The target is a bacterial polymerase beta nucleotidyltransferase domain-containing protein, possibly just one domain of it: MTTEQQIVATFLPFAPEKIILFGSQAHGGNDEFSDIDLIIVYKTEKRFMDRLRDLYMAWNFSKAVDILAYTPDEFNMMIRENPFIQDAVANGKTLYARPH

The starting binder is a 113-residue nanobody: QVQLQESGGGLVQAGGSLRLSCAASGNIFGINSMGWYRQAPGKEREFVAAILGRGNTYYADSVKGRFTISRDNAKNTVYLQMNSLKPEDTAVYYCASLYFFYWGQGTQVTVSS

The site on the target combines exposed strands, which carry Phe22, Leu68, Tyr70 and the acidic Asp37 and Asp66, with helices on either side. One helical patch presents Phe48, Met49, Leu52 and Tyr56, and another presents Met77, Met78, Glu81 and Phe84. The nanobody lays its CDR2 loop against the aspartates and reaches both patches with CDR3, while its framework residues Tyr37 and Phe47 rest on the target's Phe84.

Numbering runs sequentially along each chain, with no antibody scheme. Every structure and binding outcome here is a computer prediction, not a measurement. Each candidate mutates the baseline, the best nanobody so far, and is compared with it.

The first candidate changes Phe101 to Asn in CDR3, where the ring lies against the target's Met77, Met78 and Glu81. The mutation is expected to improve binding. Asn101 gives up Met78 but keeps the other contacts and hydrogen-bonds to Glu81. An amide can donate a hydrogen bond to a carboxylate, which a phenyl ring cannot, and that probably suits this partly polar spot. This becomes the baseline.

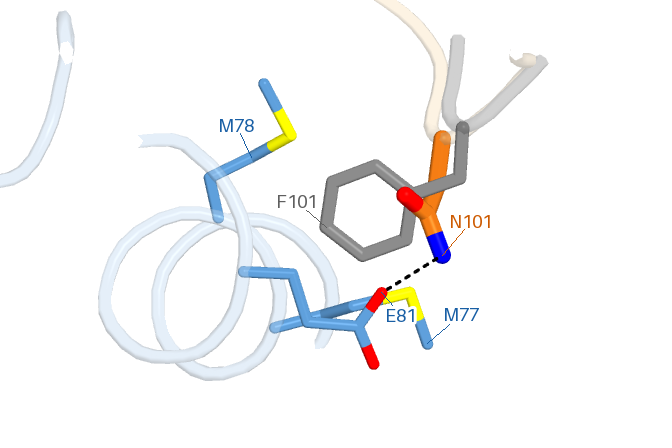
Phe101 to Asn beside the target's Met77, Met78 and Glu81, with the old side chain in gray, the new one in orange and target residues in blue. Throughout, dashed lines are the polar contacts of just the one model drawn; the description keeps to bonds found in a majority of the models.

Next come Ala50 to Pro and Arg54 to Gln, both in CDR2. Ala50 touches the target's Phe84, and Arg54 runs along Ala64, Val65 and Asp66. The complex is predicted to form about as readily as before, so the baseline stays. Pro50 still meets Phe84, while Gln54 leans toward the target's Tyr56 and keeps the backbone hydrogen bond to Asp66. That bond needs no particular side chain, which may explain the tolerance.

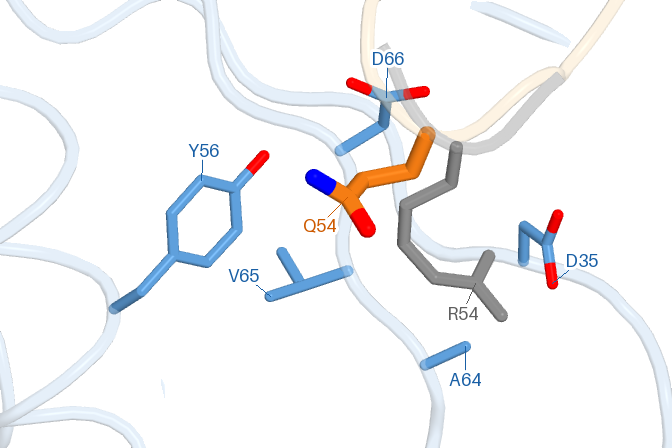
Arg54 to Gln, with the target's Tyr56, Ala64, Val65 and Asp66.

Another candidate pairs Gly55 to Arg with Tyr99 to Glu. Gly55 grazes the target's Asp66, and Tyr99 in CDR3 sits among the target's Phe48, Leu52 and Leu68. Judged against the baseline, the modelled hold is looser. Glu99 keeps only Phe48, Arg55 hardly reaches Asp35, and the nanobody's Gly53 loses its backbone bond to Asp66. A charge in a greasy patch and a disturbed CDR2 are both plausible causes.

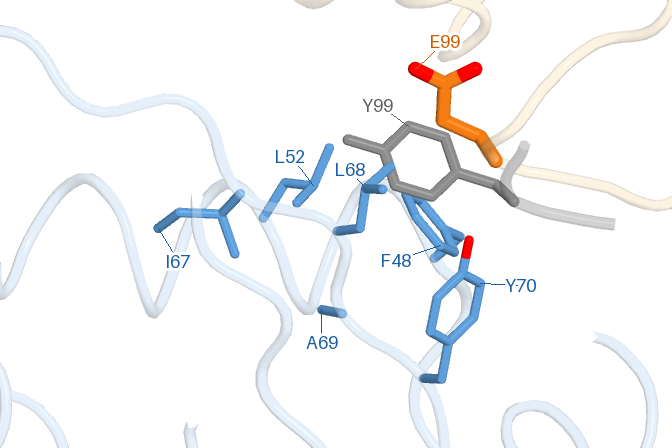
Tyr99 to Glu, with the target's Phe48, Leu52 and Leu68.

Now Ile28 to Thr, Asn56 to Arg and Tyr99 to Val go in together. Ile28 has no steady contact, Asn56 hydrogen-bonds to the target's Asp35 and Asp37, and Tyr99 occupies its hydrophobic patch. The predicted change in binding is negligible, and the baseline stands. Arg56 forms salt bridges with both aspartates and a hydrogen bond to Ser24, while Val99 reaches only Phe48 and Thr28 stays clear. A gain and a loss may be cancelling.

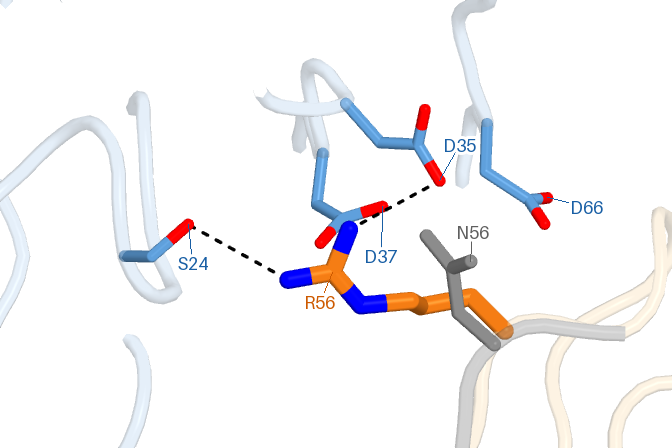
Asn56 to Arg, with the target's Ser24, Asp35 and Asp37.

The following candidate carries Ile31 to Leu, at a CDR1 position without steady contact, and Asn101 to Phe, at the residue bonded to the target's Glu81. The modelled interface is plausibly less stable. Leu31 also stays off the target, and Phe101 touches Met77, Glu81 and Asn82 without the hydrogen bond. This agrees with the earlier preference for Asn.

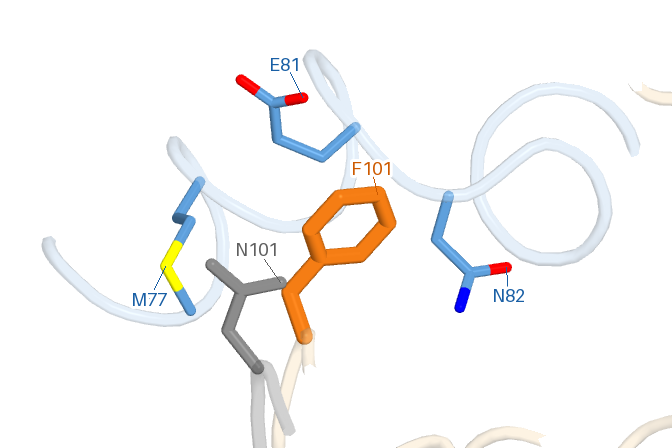
Asn101 to Phe, with the target's Met77, Glu81 and Asn82.

Phe29 to Ile, Gly53 to Glu and Tyr58 to Pro are next. Phe29 brushes the target's Met49, Gly53 bonds to Asp66, and Tyr58 covers Phe22, Gly23 and Phe84 while hydrogen-bonding to Asp37. The set is expected to weaken binding. Pro58 retains only Phe84, Ile29 loses touch, and Glu53 reaches the target's Leu52 and Tyr56. Losing the ring and its hydrogen bond is a likely cost, though an acid near Asp66 could also hurt.

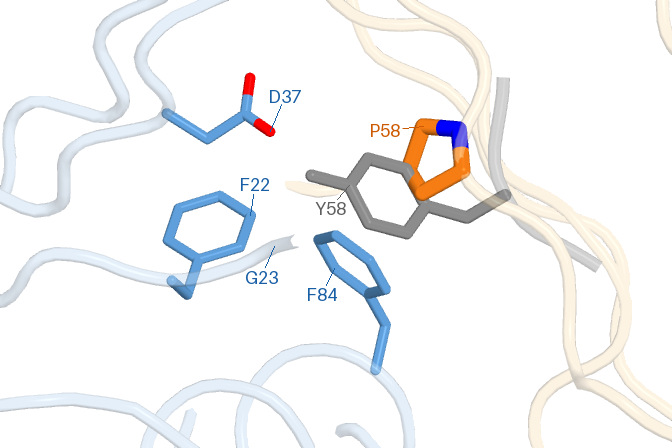
Tyr58 to Pro, with the target's Phe22, Gly23, Asp37 and Phe84.

Then come Phe29 to Leu, Arg54 to Ile and Phe100 to Trp. The two phenylalanines only skim the target's Met49 and Met78, respectively, and Arg54 follows the strand from Ala64 to Asp66. The complex is predicted to form less readily. Ile54 preserves arginine's contacts, Leu29 makes no steady ones, and Trp100 meets Phe48. Elsewhere, the nanobody's Asn101 loses its bond to Glu81 and its Tyr37 leaves Phe84, so the bulky tryptophan may be displacing its neighbours.

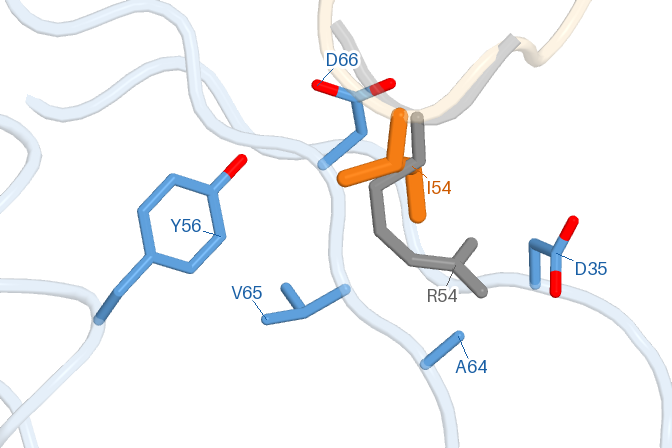
Arg54 to Ile, with the target's Ala64, Val65 and Asp66.

Gly53 to Asn and Asn56 to Ser alter residues that bond to the target's aspartates, Asp66 for the first and Asp35 and Asp37 for the second. The modelled hold is neither appreciably firmer nor looser, leaving the baseline in place. Asn53 adds a hydrogen bond to the target's Tyr56, and Ser56 bonds to Asp37 and, through its backbone, Asp66. These may offset the lost bonds to Asp35 and between Asn101 and the target's Glu81.

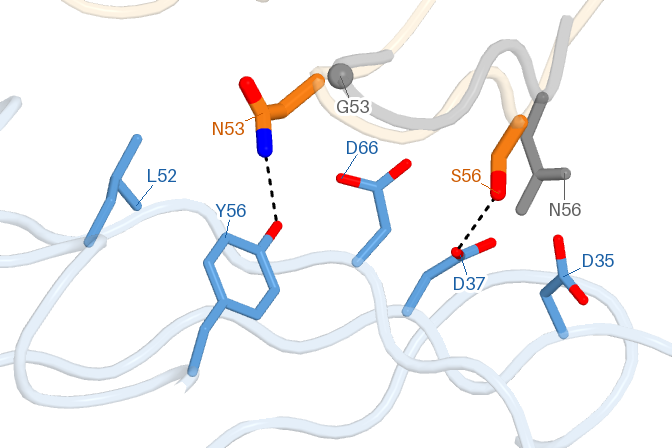
Asn56 to Ser and Gly53 to Asn, with the target's Asp35, Asp37, Tyr56 and Asp66.

Gly55 to Ala, Ser97 to Asn and Phe100 to Tyr change residues in only faint contact with the target, at Asp66, Asn82 and Met78 respectively. Predicted binding decreases. Ala55 and Asn97 have no steady partners, and Tyr100 just brushes Phe48 and Met78. Such small contact changes do not explain the result.

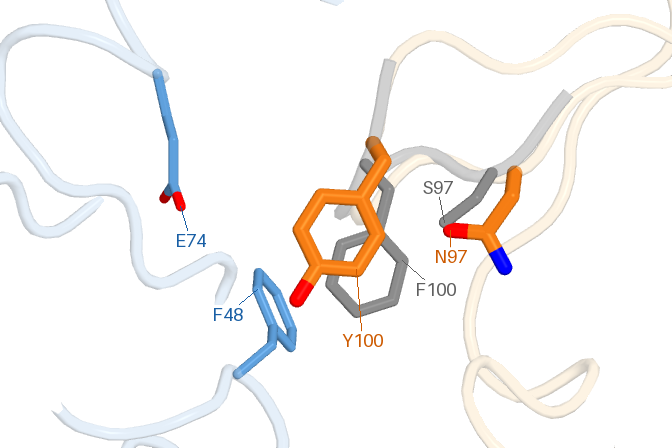
Phe100 to Tyr and Ser97 to Asn, with the target's Phe48 and Glu74.

The next candidate combines Asn56 to Arg, Tyr58 to His and Phe100 to Ser. Asn56 and Tyr58 share the target's Asp37, with Tyr58 also against Phe22, Gly23 and Phe84, while Phe100 grazes Met78. The interface is plausibly more stable in the model. Arg56 makes salt bridges to Asp35 and Asp37 and a backbone bond to Asp66. His58 keeps tyrosine's contacts apart from Gly23, and Ser100 sheds a large, little-used ring. Any of these could help, and all three enter the baseline.

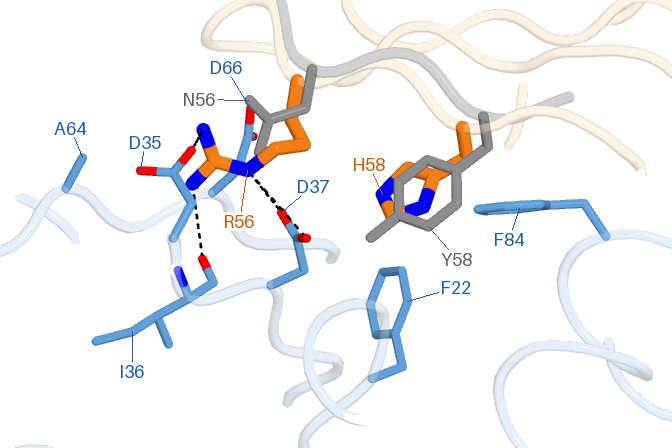
Asn56 to Arg and Tyr58 to His, with the target's Phe22, Asp35, Asp37, Asp66 and Phe84.

From there come Phe29 to Leu, Leu52 to Val and Tyr99 to Arg. Phe29 now touches the target's Phe48, and the nanobody's Leu52 spans Phe22, Asp37, Asp66, Leu68 and Phe84. Tyr99 contacts Phe48, Leu68 and Tyr70 and bonds to the backbone of Ala69. These mutations are expected to weaken binding greatly. Val52 keeps only Leu68 and Phe84, Arg99 only Phe48 plus Met49, and Leu29 shifts to Met49. The nanobody's Gly53 and Gly55 also lose their bonds to Asp66, suggesting that both CDR2 and CDR3 have loosened.

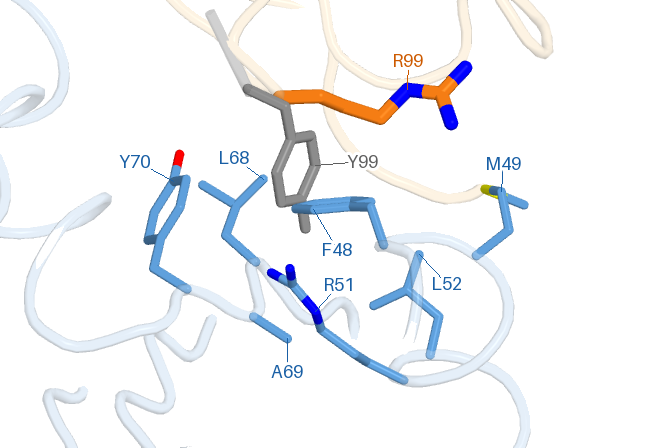
Tyr99 to Arg, with the target's Phe48, Met49, Leu68, Ala69 and Tyr70.

Gly53 to Lys is tried alone, at a residue whose backbone bonds to the target's Asp66. The complex is predicted to form far less readily. Lys53 keeps that bond and reaches the target's Leu52 and Tyr56, but nearby Gly55 loses its own bond to Asp66. A long, charged side chain may strain the turn or sit poorly against leucine. Added contact does not guarantee a better prediction.

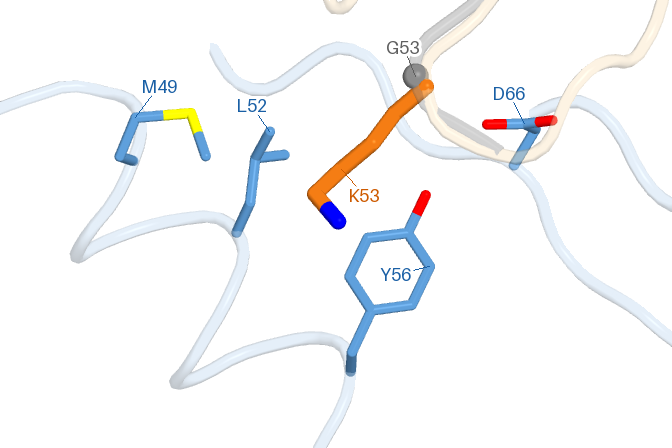
Gly53 to Lys, with the target's Leu52, Tyr56 and Asp66.

Gly53 to Ala, Arg54 to Gly and Tyr99 to Ser follow. The first two residues bond to the target's Asp66, Arg54 also touches the target's Tyr56, and Tyr99 spans Phe48 and the Leu68 strand. The modelled hold is looser than the baseline's. Both CDR2 backbone bonds survive, but Gly54 has no side chain to pack and Ser99 keeps only Phe48. The nanobody's Leu98 also trades Leu68 for Ile85. Lost packing is the likely cost.

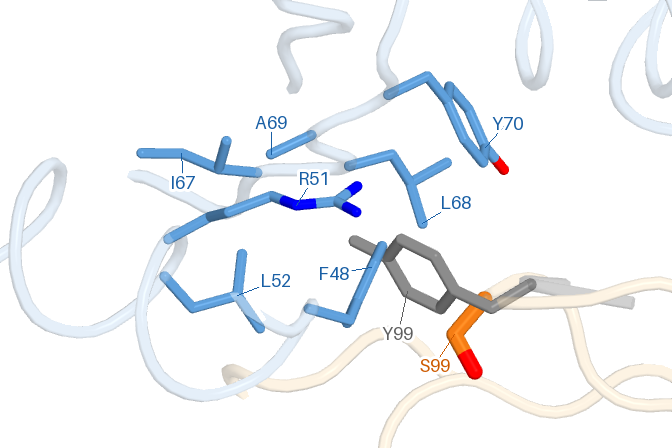
Tyr99 to Ser, with the target's Phe48, Leu68, Ala69 and Tyr70.

Another set is Ser33 to Lys, Gly55 to Arg and Tyr99 to Leu. Ser33 in CDR1 skims the target's Leu68, Gly55 bonds to Asp66, and Tyr99 lies between Phe48 and Tyr70. Predicted binding falls sharply. Lys33 gains a salt bridge to Asp66, but the backbone bonds from nanobody positions 53 and 55 vanish, so the new partner may be displacing the old ones. Leu99, though hydrophobic, reaches only Phe48.

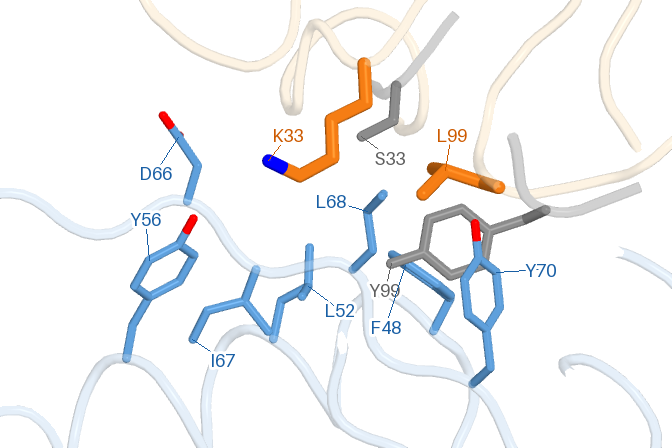
Tyr99 to Leu and Ser33 to Lys, with the target's Phe48, Asp66, Leu68 and Tyr70.

Next are Arg54 to Met and Arg56 to Asn. Arg54 rests on the target's Tyr56 and Asp66, and Arg56 pairs with Asp35 and Asp37. The modelled interface is plausibly more stable, and both mutations join the baseline. Met54 keeps the same partners, while Asn56 trades the salt bridges for a hydrogen bond to Asp37 and retains its backbone bond to Asp66. The contacts show no obvious gain. Perhaps neutral side chains cost less to strip of water.

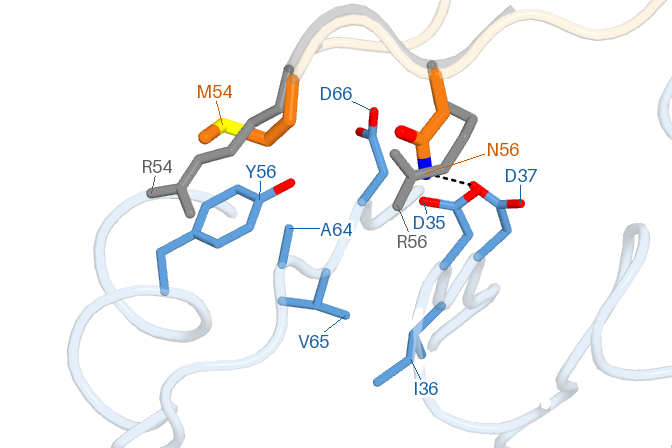
Arg56 to Asn and Arg54 to Met, with the target's Asp35, Asp37, Tyr56 and Asp66.

Asn56 to Arg is now paired with Tyr99 to Val, replacing residues that hydrogen-bond to the target's Asp37 and Ala69 backbone, respectively. This is expected to weaken binding. The salt bridges return, but Val99 keeps only Phe48, and the nanobody's Phe29 and Asn32 lose contact with that ring. Both mutations appeared earlier in a roughly neutral candidate, so their combined effect seems to depend on the surrounding sequence.

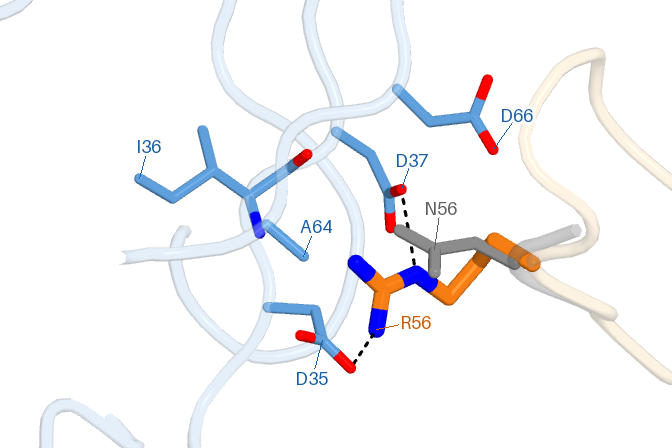
Asn56 to Arg, with the target's Asp35, Asp37 and Asp66.

Then come Ile28 to Thr, Met54 to Arg and His58 to Tyr. Ile28 is off the interface, Met54 touches the target's Tyr56 and Asp66, and His58 meets Phe22, Asp37 and Phe84. The complex is predicted to form less readily. Tyr58 regains Gly23, and Arg54 swaps its Tyr56 contact for a bond to Val65's backbone. However, the nanobody's Gly55 and Asn56 lose their backbone bonds to Asp66, which may outweigh those additions.

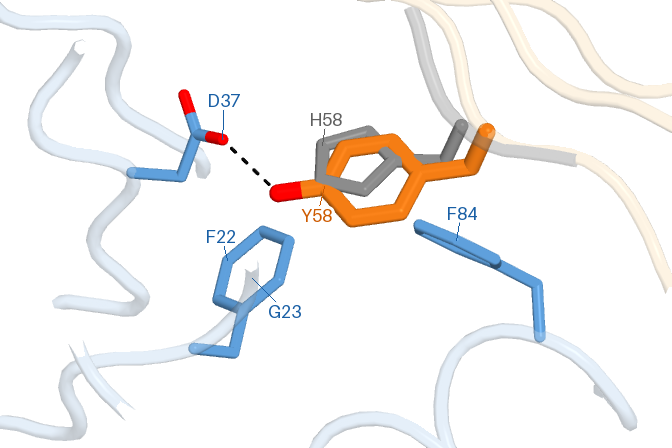
His58 to Tyr, with the target's Phe22, Gly23, Asp37 and Phe84.

Asn32 to Tyr and Asn56 to Arg change a CDR1 residue resting on the target's Phe48 and Met49 and a CDR2 residue bonded to Asp37. Against the baseline, the modelled hold is looser. Tyr32 extends to the target's Leu52, and Arg56 again bridges Asp35 and Asp37. The interface looks richer, so the contacts leave the decline unexplained.

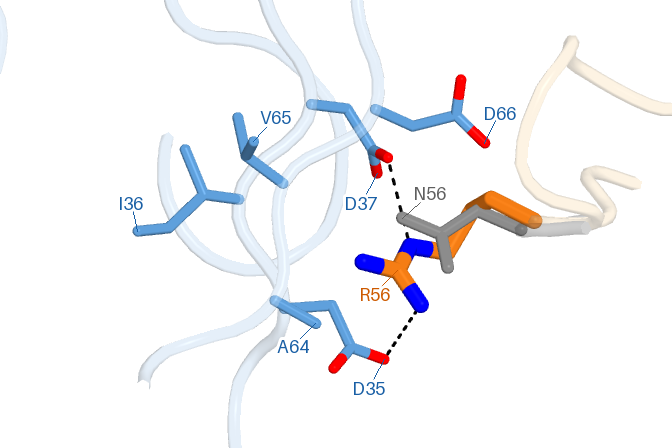
Asn56 to Arg, with the target's Asp35, Asp37 and Asp66.

The best design overall is therefore the baseline set by Arg54 to Met and Arg56 to Asn: QVQLQESGGGLVQAGGSLRLSCAASGNIFGINSMGWYRQAPGKEREFVAAILGMGNTHYADSVKGRFTISRDNAKNTVYLQMNSLKPEDTAVYYCASLYSNYWGQGTQVTVSS

It differs from the start by Arg54 to Met, Tyr58 to His, Phe100 to Ser and Phe101 to Asn. Its interface is modelled with confidence, and it is predicted to bind far better than the original.

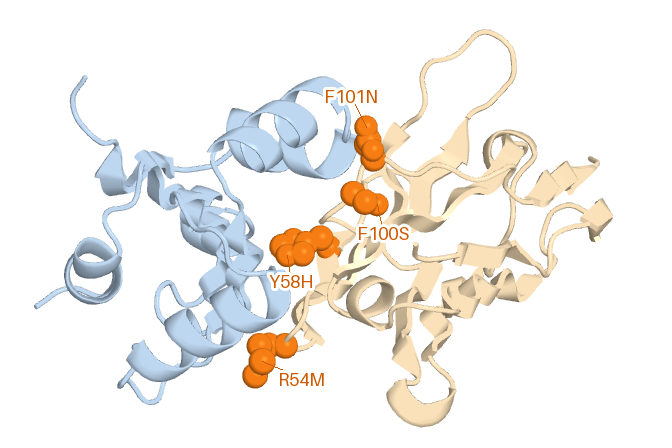
The whole final complex, with the target in pale blue, the nanobody in pale orange and the side chains that differ from the start as orange spheres.

For this target, the predictions favor a CDR2 whose backbone, from positions 53 to 56, hydrogen-bonds to the target's Asp66. That goes with glycine at 53 and 55, although Asn53 is tolerated in one pairing. Around this turn, the favored nanobody has Leu52 spanning the target's strands and Phe84, Met54 against the target's Tyr56, and Asn56 and His58 bonded to Asp37.

In CDR3, the predictions favor Tyr99, whose replacements all lose the target's Leu68 strand, though none is tested alone. They also favor a polar Asn101 facing the target's Glu81, and accept a small residue at 100. The nanobody's Tyr37, Phe47 and Leu98 cover the target's Phe84 but are never varied, while its Phe29 and Asn32 rest on Phe48 and Met49.

The predictions argue against long, charged side chains at nanobody positions 53 and 55, against shrinking or charging 99, and against proline at 58, with only Lys53 isolated as a cause. They give no consistent reward for salt bridges to the target's aspartates, favoring instead close packing and an intact set of backbone hydrogen bonds.